Interviewer: How does a nanobody grip both an exposed strand, which offers backbone hydrogen bonds, and the partly greasy helices beside it? That is the problem on this C-type lectin domain-containing protein from Mytilus galloprovincialis.

The target is: MQCGEAGQVCSQHSASIIEIDSQAKQEFIVNVIKNDLISGIFIAGQYASGSWLRLDGTPLLYYNWDTRESNNLQPNNKGAFRKCIGMESNFEFYWHDYDISYRFGVICEQRD

The starting binder is: EVQLVESGGGLVQPGGSLRLSCAASGRPLSDFPHGWYRQAPGKGRELVAGIGLSGDDKGYADSVKGRFTISRDNAKNTLYLQMNSLRPEDTAVYYCAFHEIKRFEFFLNIKPYWGQGTLVTVSS

In silico complex, binder last:
């Protein structure tokens, strides 16, 4: 699904798109998607006014951007439509920014 | 259906040790990913240590690496957290959690189950 659809889909199941706010949660979620043979997912993060925001509208404090290649540092902000955070097996699940038209898997998390 | 009961919390001096237990009933611990979370006063709940289905996939928060050890006894259906070299900043209510995973055609849904929590206070 596209990242813009994920919030509504998750809310229909009493959940929200997965928020990764720590290295421990990053590792936990990577193990979940590897066990399910999922190649990539979108995660919570909205780009607005020059910054990435959490679901509650506050700035992100944890990042896992792909910085392994000095000539392809993430986020690379190429194109006006790269507004989604995702991670995929091809990039060892380091974070990249993606075009809003891109389609990935989603994890919904119930807070209760 | 699934019930989680934590125990082993208490008051301990800095540098001390505690062992937390989480007895599970209703479902085997090996059915879903599970772990220990903590919540300090005025802060959000954070993952401290996690363990996967096989019991080999263990992860720890950076703040506890080398000091805390997660383990599981499948015969007793019990999850443990061995906490060594405790510090005042480890003061929190500790929760064990199960993460039930449901697979849908286009997404996964994670539903956490929580215990009641056990208070750990590290103070001189």
């Amino acid at each position: 699904m596209q990242c813009g659809e994920a919030g509504q889909v998750c809310s229909q199941h009493s959940a929200s798109i997965i928020e990764i706010d720590s290295q421990a949660k990053q590792e936990f979620i990577v193990n979940v998607i590897k066990n399910d043979l999922i190649s990539g997912i979108f995660i919570a993060g909205q780009y607005a006014s020059g910054s990435w925001l959490r679901l509650d509208g506050t700035p992100l404090l944890y990042y896992n951007w792909d910085t392994r290649e000095s000539n392809n540092l993430q986020p690379n902000n190429k194109g006006a439509f790269r507004k989604c955070i995702g991670m995929e097996s091809n990039f060892e699940f380091y974070w990249h920014d993606y075009d809003i038209s891109y389609r990935f898997g989603v994890i919904c998390e119930q807070r209760d | 259906e699934v019930q989680l009961v934590e125990s082993g919390g208490g008051l301990v001096q800095p540098g001390g040790s505690l062992r937390l237990s989480c007895a599970a009933s209703g479902r085997p611990l090996s059915d879903f990913p599970h772990g220990w979370y903590r919540q300090a006063p005025g802060k959000g709940r954070e993952l401290v240590a996690g363990i996967g289905l096989s019991g080999d996939d263990k992860g720890y928060a950076d703040s506890v690496k080398g000091r805390f050890t997660i383990s599981r006894d499948n015969a007793k259906n019990t999850l443990y957290l061995q906490m060594n070299s405790l510090r005042p900043e480890d003061t929190a209510v500790y929760y064990c959690a199960f993460h039930e995973i449901k697979r849908f055609e286009f997404f996964l849904n994670i539903k956490p189950y929580w215990g009641q929590g056990t208070l750990v206070t590290v103070s001189s």

Designer: Every structure and binding outcome here is predicted, not measured. Numbering runs sequentially along each chain. The binder's CDR3 loop pairs with the target strand through binder Leu108 and Ile110, while its Pro33 and His99 rest against Phe28 on a target helix.

Interviewer: What does F107Y do in the first round?

Designer: It scores above the start and is kept. Binder Tyr107, in CDR3, retains the ring's contacts with target Met1, Val9, His13, Val106 and Cys108. It adds a hydrogen bond to target His13, which plausibly explains the gain.

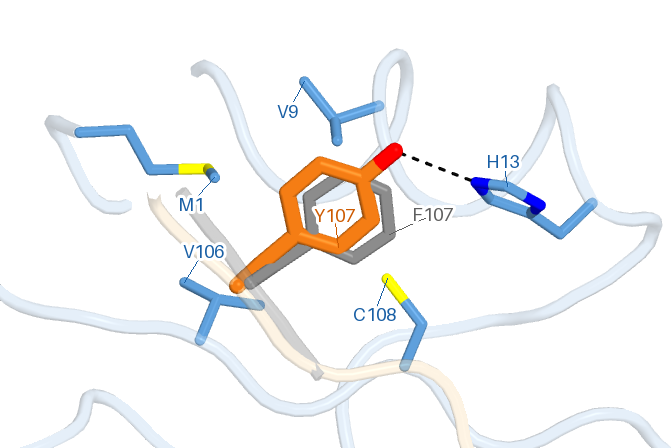
F107Y, with the old side chain gray, the new one orange, and target Met1, Val9, His13, Val106 and Cys108 blue. These views use one predicted model apiece and draw its polar contacts as dashes; only those that persist from model to model count as bonds in the text.

Interviewer: And K111R, further along CDR3?

Designer: It scores about level with the best design so far, so lysine stays. Both long, positive side chains lie against target Gln110.

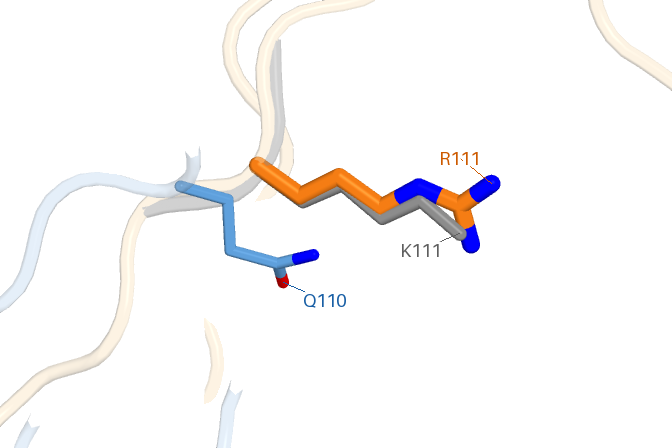
K111R beside target Gln110.

Interviewer: How about L108V?

Designer: That is expected to be a weaker binder, and it is dropped. Valine keeps the backbone bonds to target Val106 and Cys108 but loses leucine's packing against target Asp36, Ile38 and Ile107. It seems too short to reach them.

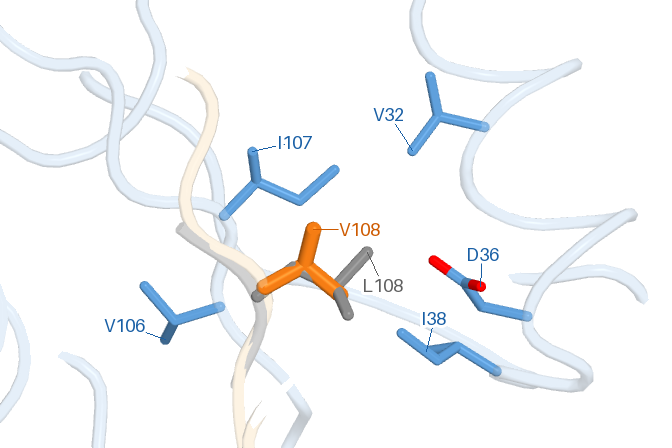
L108V with target Asp36, Ile38 and Ile107.

Interviewer: What happens with L53F, Y107I and L108F together?

Designer: They score far below the best design so far and are discarded. No reliable pose emerges. Binder Leu53 in CDR2 only grazes target Asn35, so I suspect the two well-packed CDR3 positions, though the effects cannot be separated.

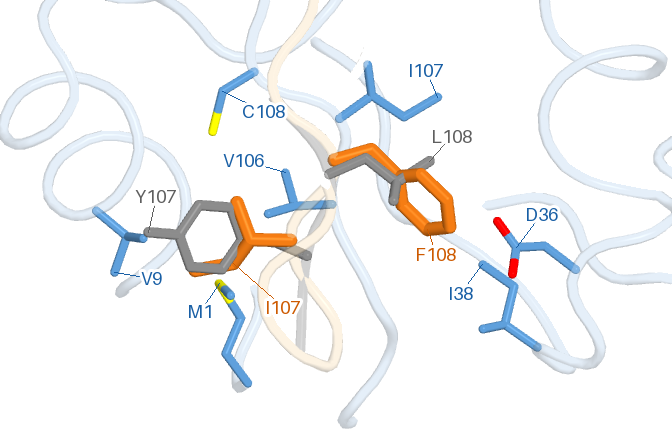
L108F and Y107I with target Met1, Val9, Asp36, Ile38 and Ile107.

Interviewer: And K58I with F106G?

Designer: The pair is expected to give a stronger binder, and both carry forward. Binder position 58 in CDR2 has no steady contact either way, and its position 106 in CDR3 only brushes the target. Elsewhere, binder Leu53 gains target Asn35 while binder Leu47 loses target Phe28. These contacts don't clearly explain the gain.

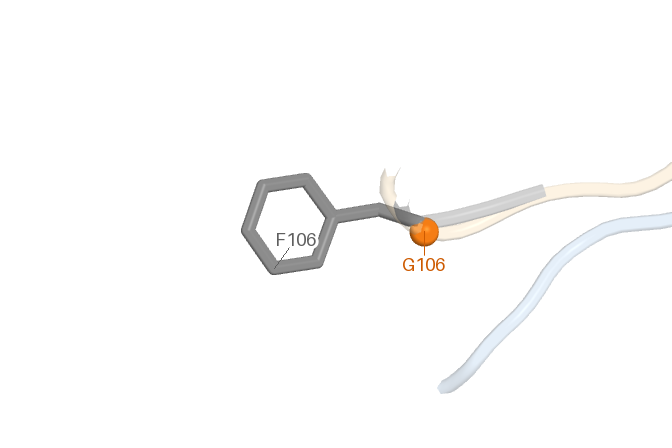
F106G, with no target residue near enough to draw.

Interviewer: What about P33L plus Y107N?

Designer: This scores below the best design so far, so neither stays. Binder Leu33 in CDR1 still meets target Phe28. Binder Asn107 bonds to the backbone of target Val106 but gives up target Met1, Val9, His13 and Cys108, probably a poor trade.

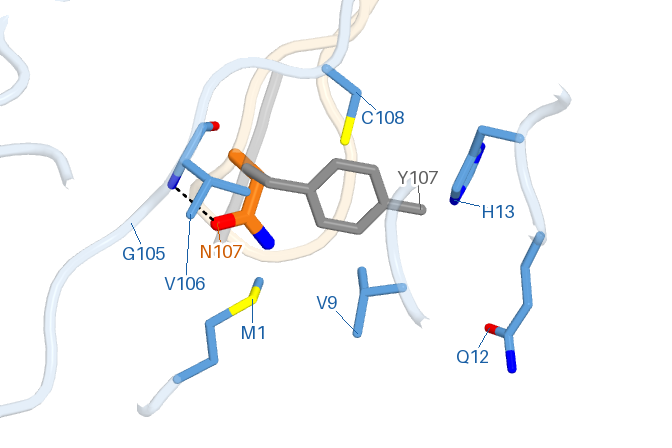
Y107N with target Met1, Val9, His13 and Val106.

Interviewer: How does H34M fare alongside K111R?

Designer: It scores about the same, and neither edit is adopted. Binder Met34 in CDR1 skims target Phe28, where histidine has no steady contact, and binder Arg111 stays against target Gln110. Contacts shift elsewhere with little net effect.

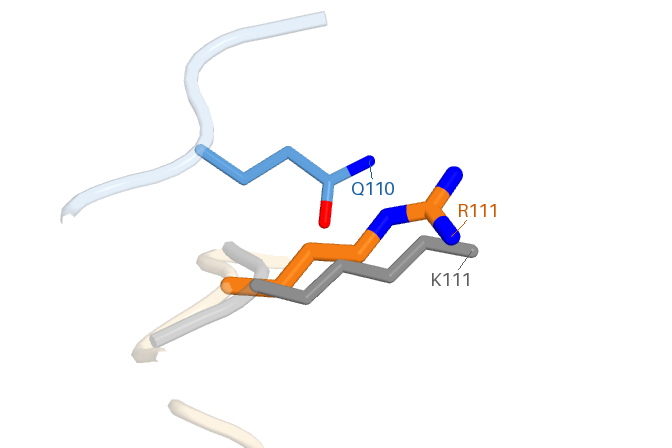
K111R next to target Gln110.

Interviewer: What does Y107R do alone?

Designer: A much weaker binder is expected, so tyrosine stays. Arginine reaches target Met1 and Val9 but loses target His13, Val106 and Cys108. A flexible, charged chain apparently cannot replace a flat ring on this largely nonpolar patch.

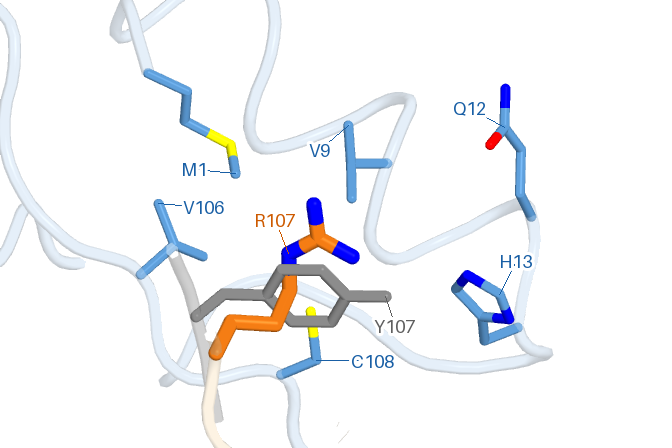
Y107R among target Met1, Val9, His13, Val106 and Cys108.

Interviewer: And the round combining Y107D, L108A and I110P?

Designer: It scores far below the best design so far and is set aside, with no dependable pose. Aspartate and alanine remove hydrophobic bulk. Proline lacks the amide hydrogen used in strand pairing, where binder Ile110 bonds to target Cys108 and Gln110. Any of these could contribute.

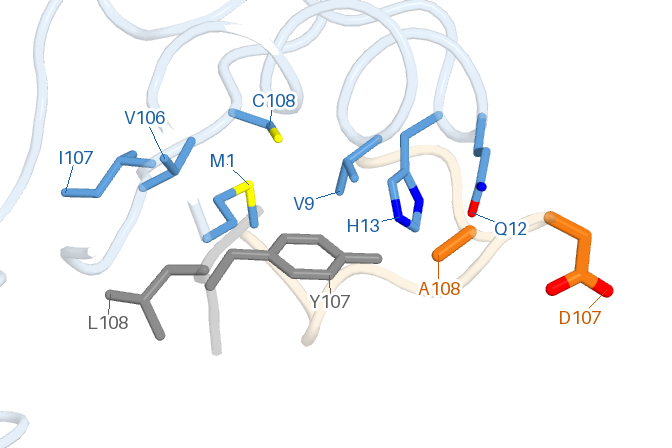
Y107D and L108A laid onto the earlier pose, with target Val9, His13, Val106 and Ile107.

Interviewer: What comes of H99Y with G106K, both in CDR3?

Designer: That variant is expected to be a far weaker binder and is dropped. Binder Tyr99 still meets target Phe28, and binder Lys106 makes only glancing contact. However, the binder's Phe104 and Asn109 both lose target His13, suggesting that one or both edits unsettle the loop.

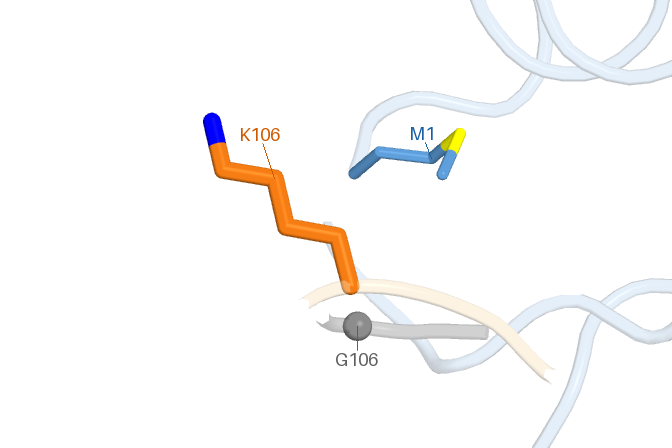
G106K near target Met1.

Interviewer: Suppose H34M comes with I58T?

Designer: Then the design scores above the best so far, and both are kept. Both positions go from no steady contact to a light touch, binder Met34 on target Phe28 and binder Thr58 on target Glu27. The binder's framework Leu47 gains target Lys25 and Phe28, and its Asp57 gains a backbone hydrogen bond with target Asn31, though a salt bridge to target Asp112 is among the losses. Closer seating on the helix may be the benefit, but neither edit is isolated.

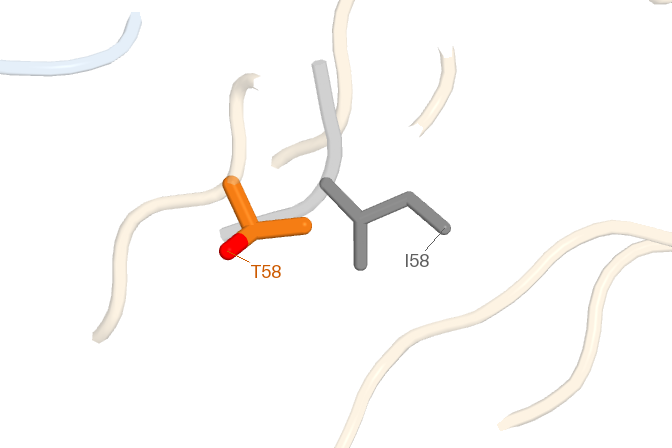
I58T, with no target residue close enough to show.

Interviewer: What about N109L in CDR3?

Designer: It scores roughly level and isn't retained. Asparagine touches target His13 and hydrogen-bonds to target Gln110, whereas leucine lies against target His13 and Cys108. Nonpolar packing seems to offset the lost bond.

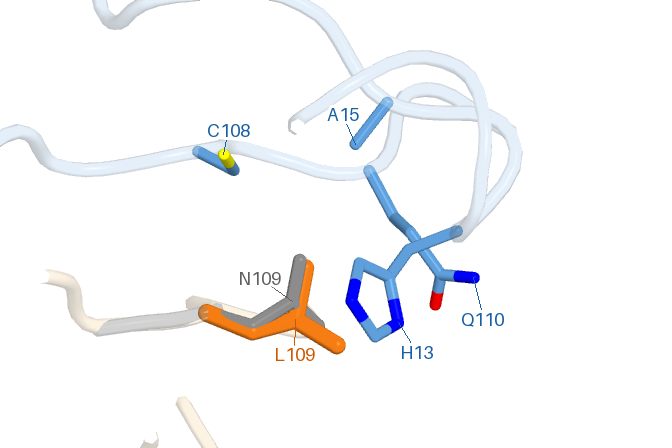
N109L with target His13, Ala15, Cys108 and Gln110.

Interviewer: And G59D with Y107D?

Designer: They score far below the best design so far, and both are rejected. The pose is too uncertain to read. Binder Gly59 in CDR2 lies near target Glu27, which could repel aspartate, and losing the binder's Tyr107 ring probably costs packing.

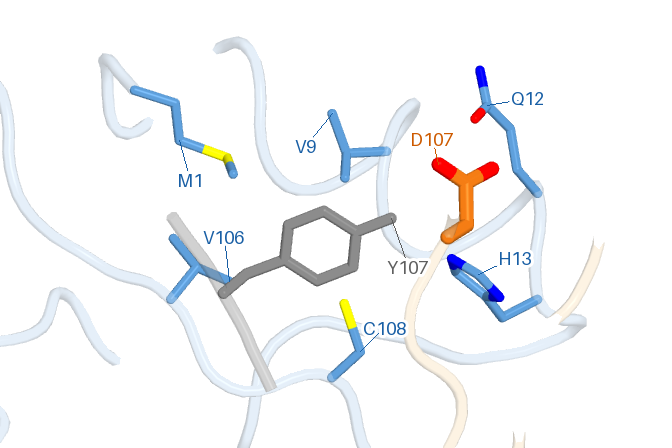
Y107D overlaid on the earlier pose, with target Met1, Val9, His13 and Val106.

Interviewer: How do G50W, K102R and N109L fare?

Designer: This is expected to be a much stronger binder, and all three carry forward. In CDR2, binder Gly50 hardly reaches target Phe28. Tryptophan there spreads over target Glu27, Phe28 and Asn31 and hydrogen-bonds to the backbone of target Ala24. Binder position 102 has no steady contact before or after, and its Leu109 repeats the earlier neutral trade. Tryptophan is thus the likeliest contributor, although it is never tested alone.

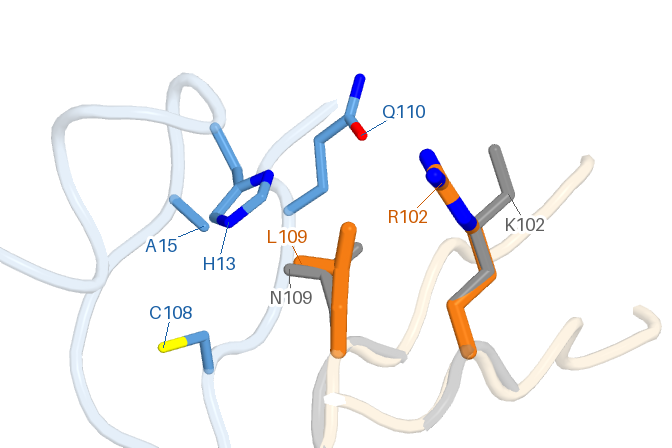
N109L and K102R with target His13, Ala15, Cys108 and Gln110.

Interviewer: What follows from G59V and L108I?

Designer: The pair scores far below the best design so far and is discarded, without a trustworthy pose. Isoleucine, like valine, branches near the backbone and may miss leucine's fit against target Asp36, Ile38 and Ile107. Valine at binder position 59 might also crowd target Glu27.

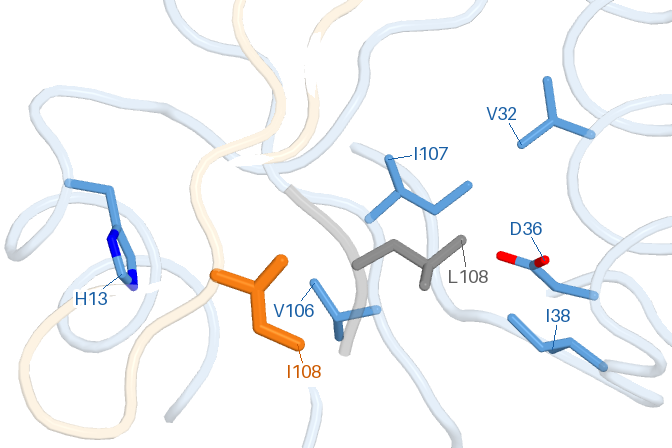
L108I placed on the earlier pose, with target Asp36, Ile38 and Ile107.

Interviewer: And L109V with I110K?

Designer: Predicted binding is about unchanged, so neither is kept. Binder Val109 holds target His13 and swaps target Cys108 for Gln110. Binder Lys110 preserves the backbone pairing and trades packing on target Ile107 for a salt bridge with target Glu109, which may compensate.

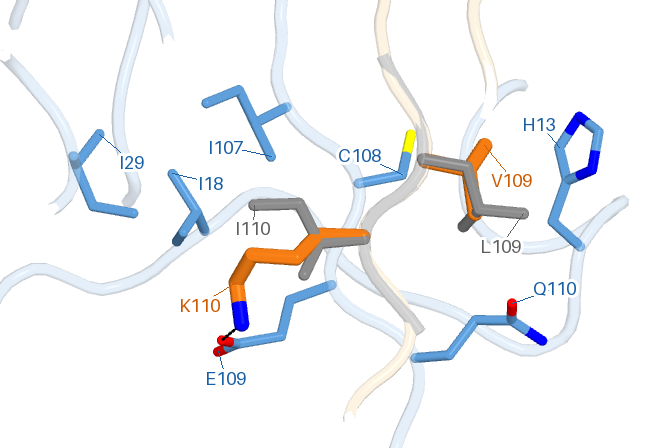
I110K and L109V with target His13, Ile107, Glu109 and Gln110.

Interviewer: What about W50F plus K111L?

Designer: It is expected to be a far weaker binder and is dropped. No pose is convincing. Phenylalanine is smaller than tryptophan and cannot donate the hydrogen bond to target Ala24, but replacing the lysine beside target Gln110 could matter too.

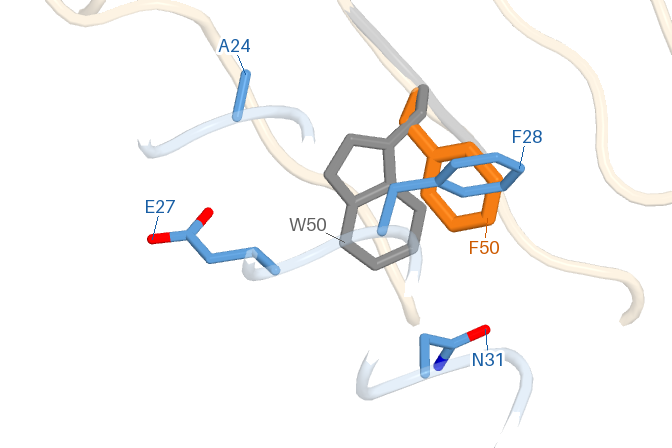
W50F set onto the earlier pose, with target Ala24, Glu27, Phe28 and Asn31.

Interviewer: And F104Y, Y107F and K111R in CDR3?

Designer: They score about even with the best design so far, which stands. Binder Tyr104 keeps target His13, and binder Arg111 keeps target Gln110. Binder Phe107 loses the hydrogen bond but retains the ring's packing, so the hydroxyl appears dispensable in this combination.

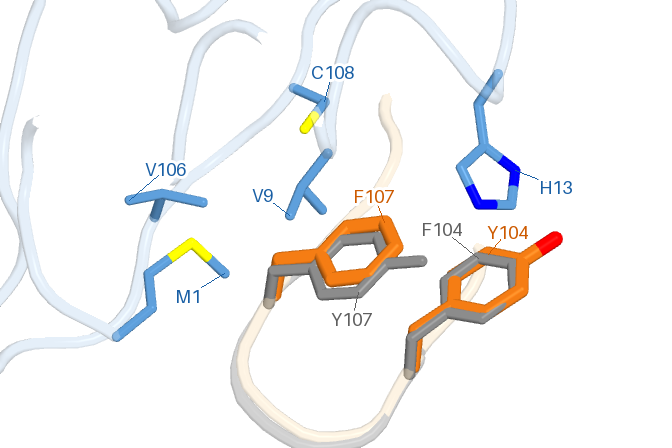
Y107F and F104Y with target Met1, Val9, His13, Val106 and Cys108.

Interviewer: Which design is best overall?

Designer: The one carrying H34M, G50W, K58T, K102R, F106G, F107Y and N109L relative to the start. It scores far above the starting design, with a confidently predicted interface.

Its sequence is: EVQLVESGGGLVQPGGSLRLSCAASGRPLSDFPMGWYRQAPGKGRELVAWIGLSGDDTGYADSVKGRFTISRDNAKNTLYLQMNSLRPEDTAVYYCAFHEIRRFEGYLLIKPYWGQGTLVTVSS

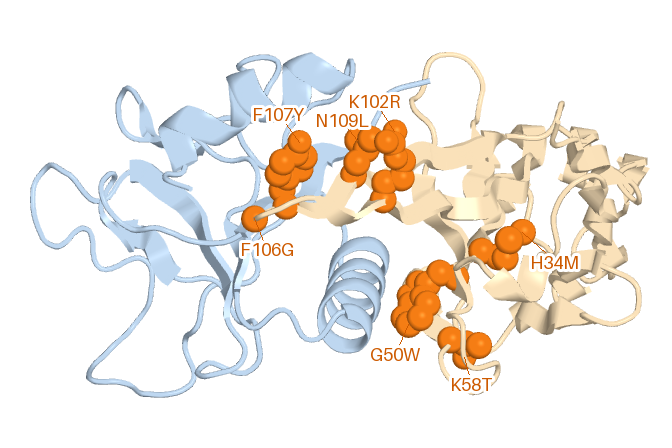
The final complex, with the target pale blue, the binder pale orange and side chains that differ from the start as orange spheres.

Interviewer: So what does this target want from a binder?

Designer: The predictions favor a CDR3 that pairs its backbone with target Val106, Cys108 and Gln110, here through binder Gly106, Leu108 and Ile110. They favor an aromatic ring at binder position 107, with tyrosine ahead in the direct comparison, and leucine at 108 to reach target Asp36, Ile38 and Ile107. Along the helix bearing target Phe28, they favor a design with binder Trp50, supported by its Pro33, Leu47 and His99, while its Arg103 forms a salt bridge with target Asp36.

There is more latitude at binder position 109, and lysine at 110 and arginine at 111 appear tolerated. The predictions argue against nonaromatic residues at binder position 107 and against shortening its Leu108. Less certainly, since these edits come in combinations, they disfavor proline in the paired strand, a smaller ring at binder position 50, and replacing its Gly59.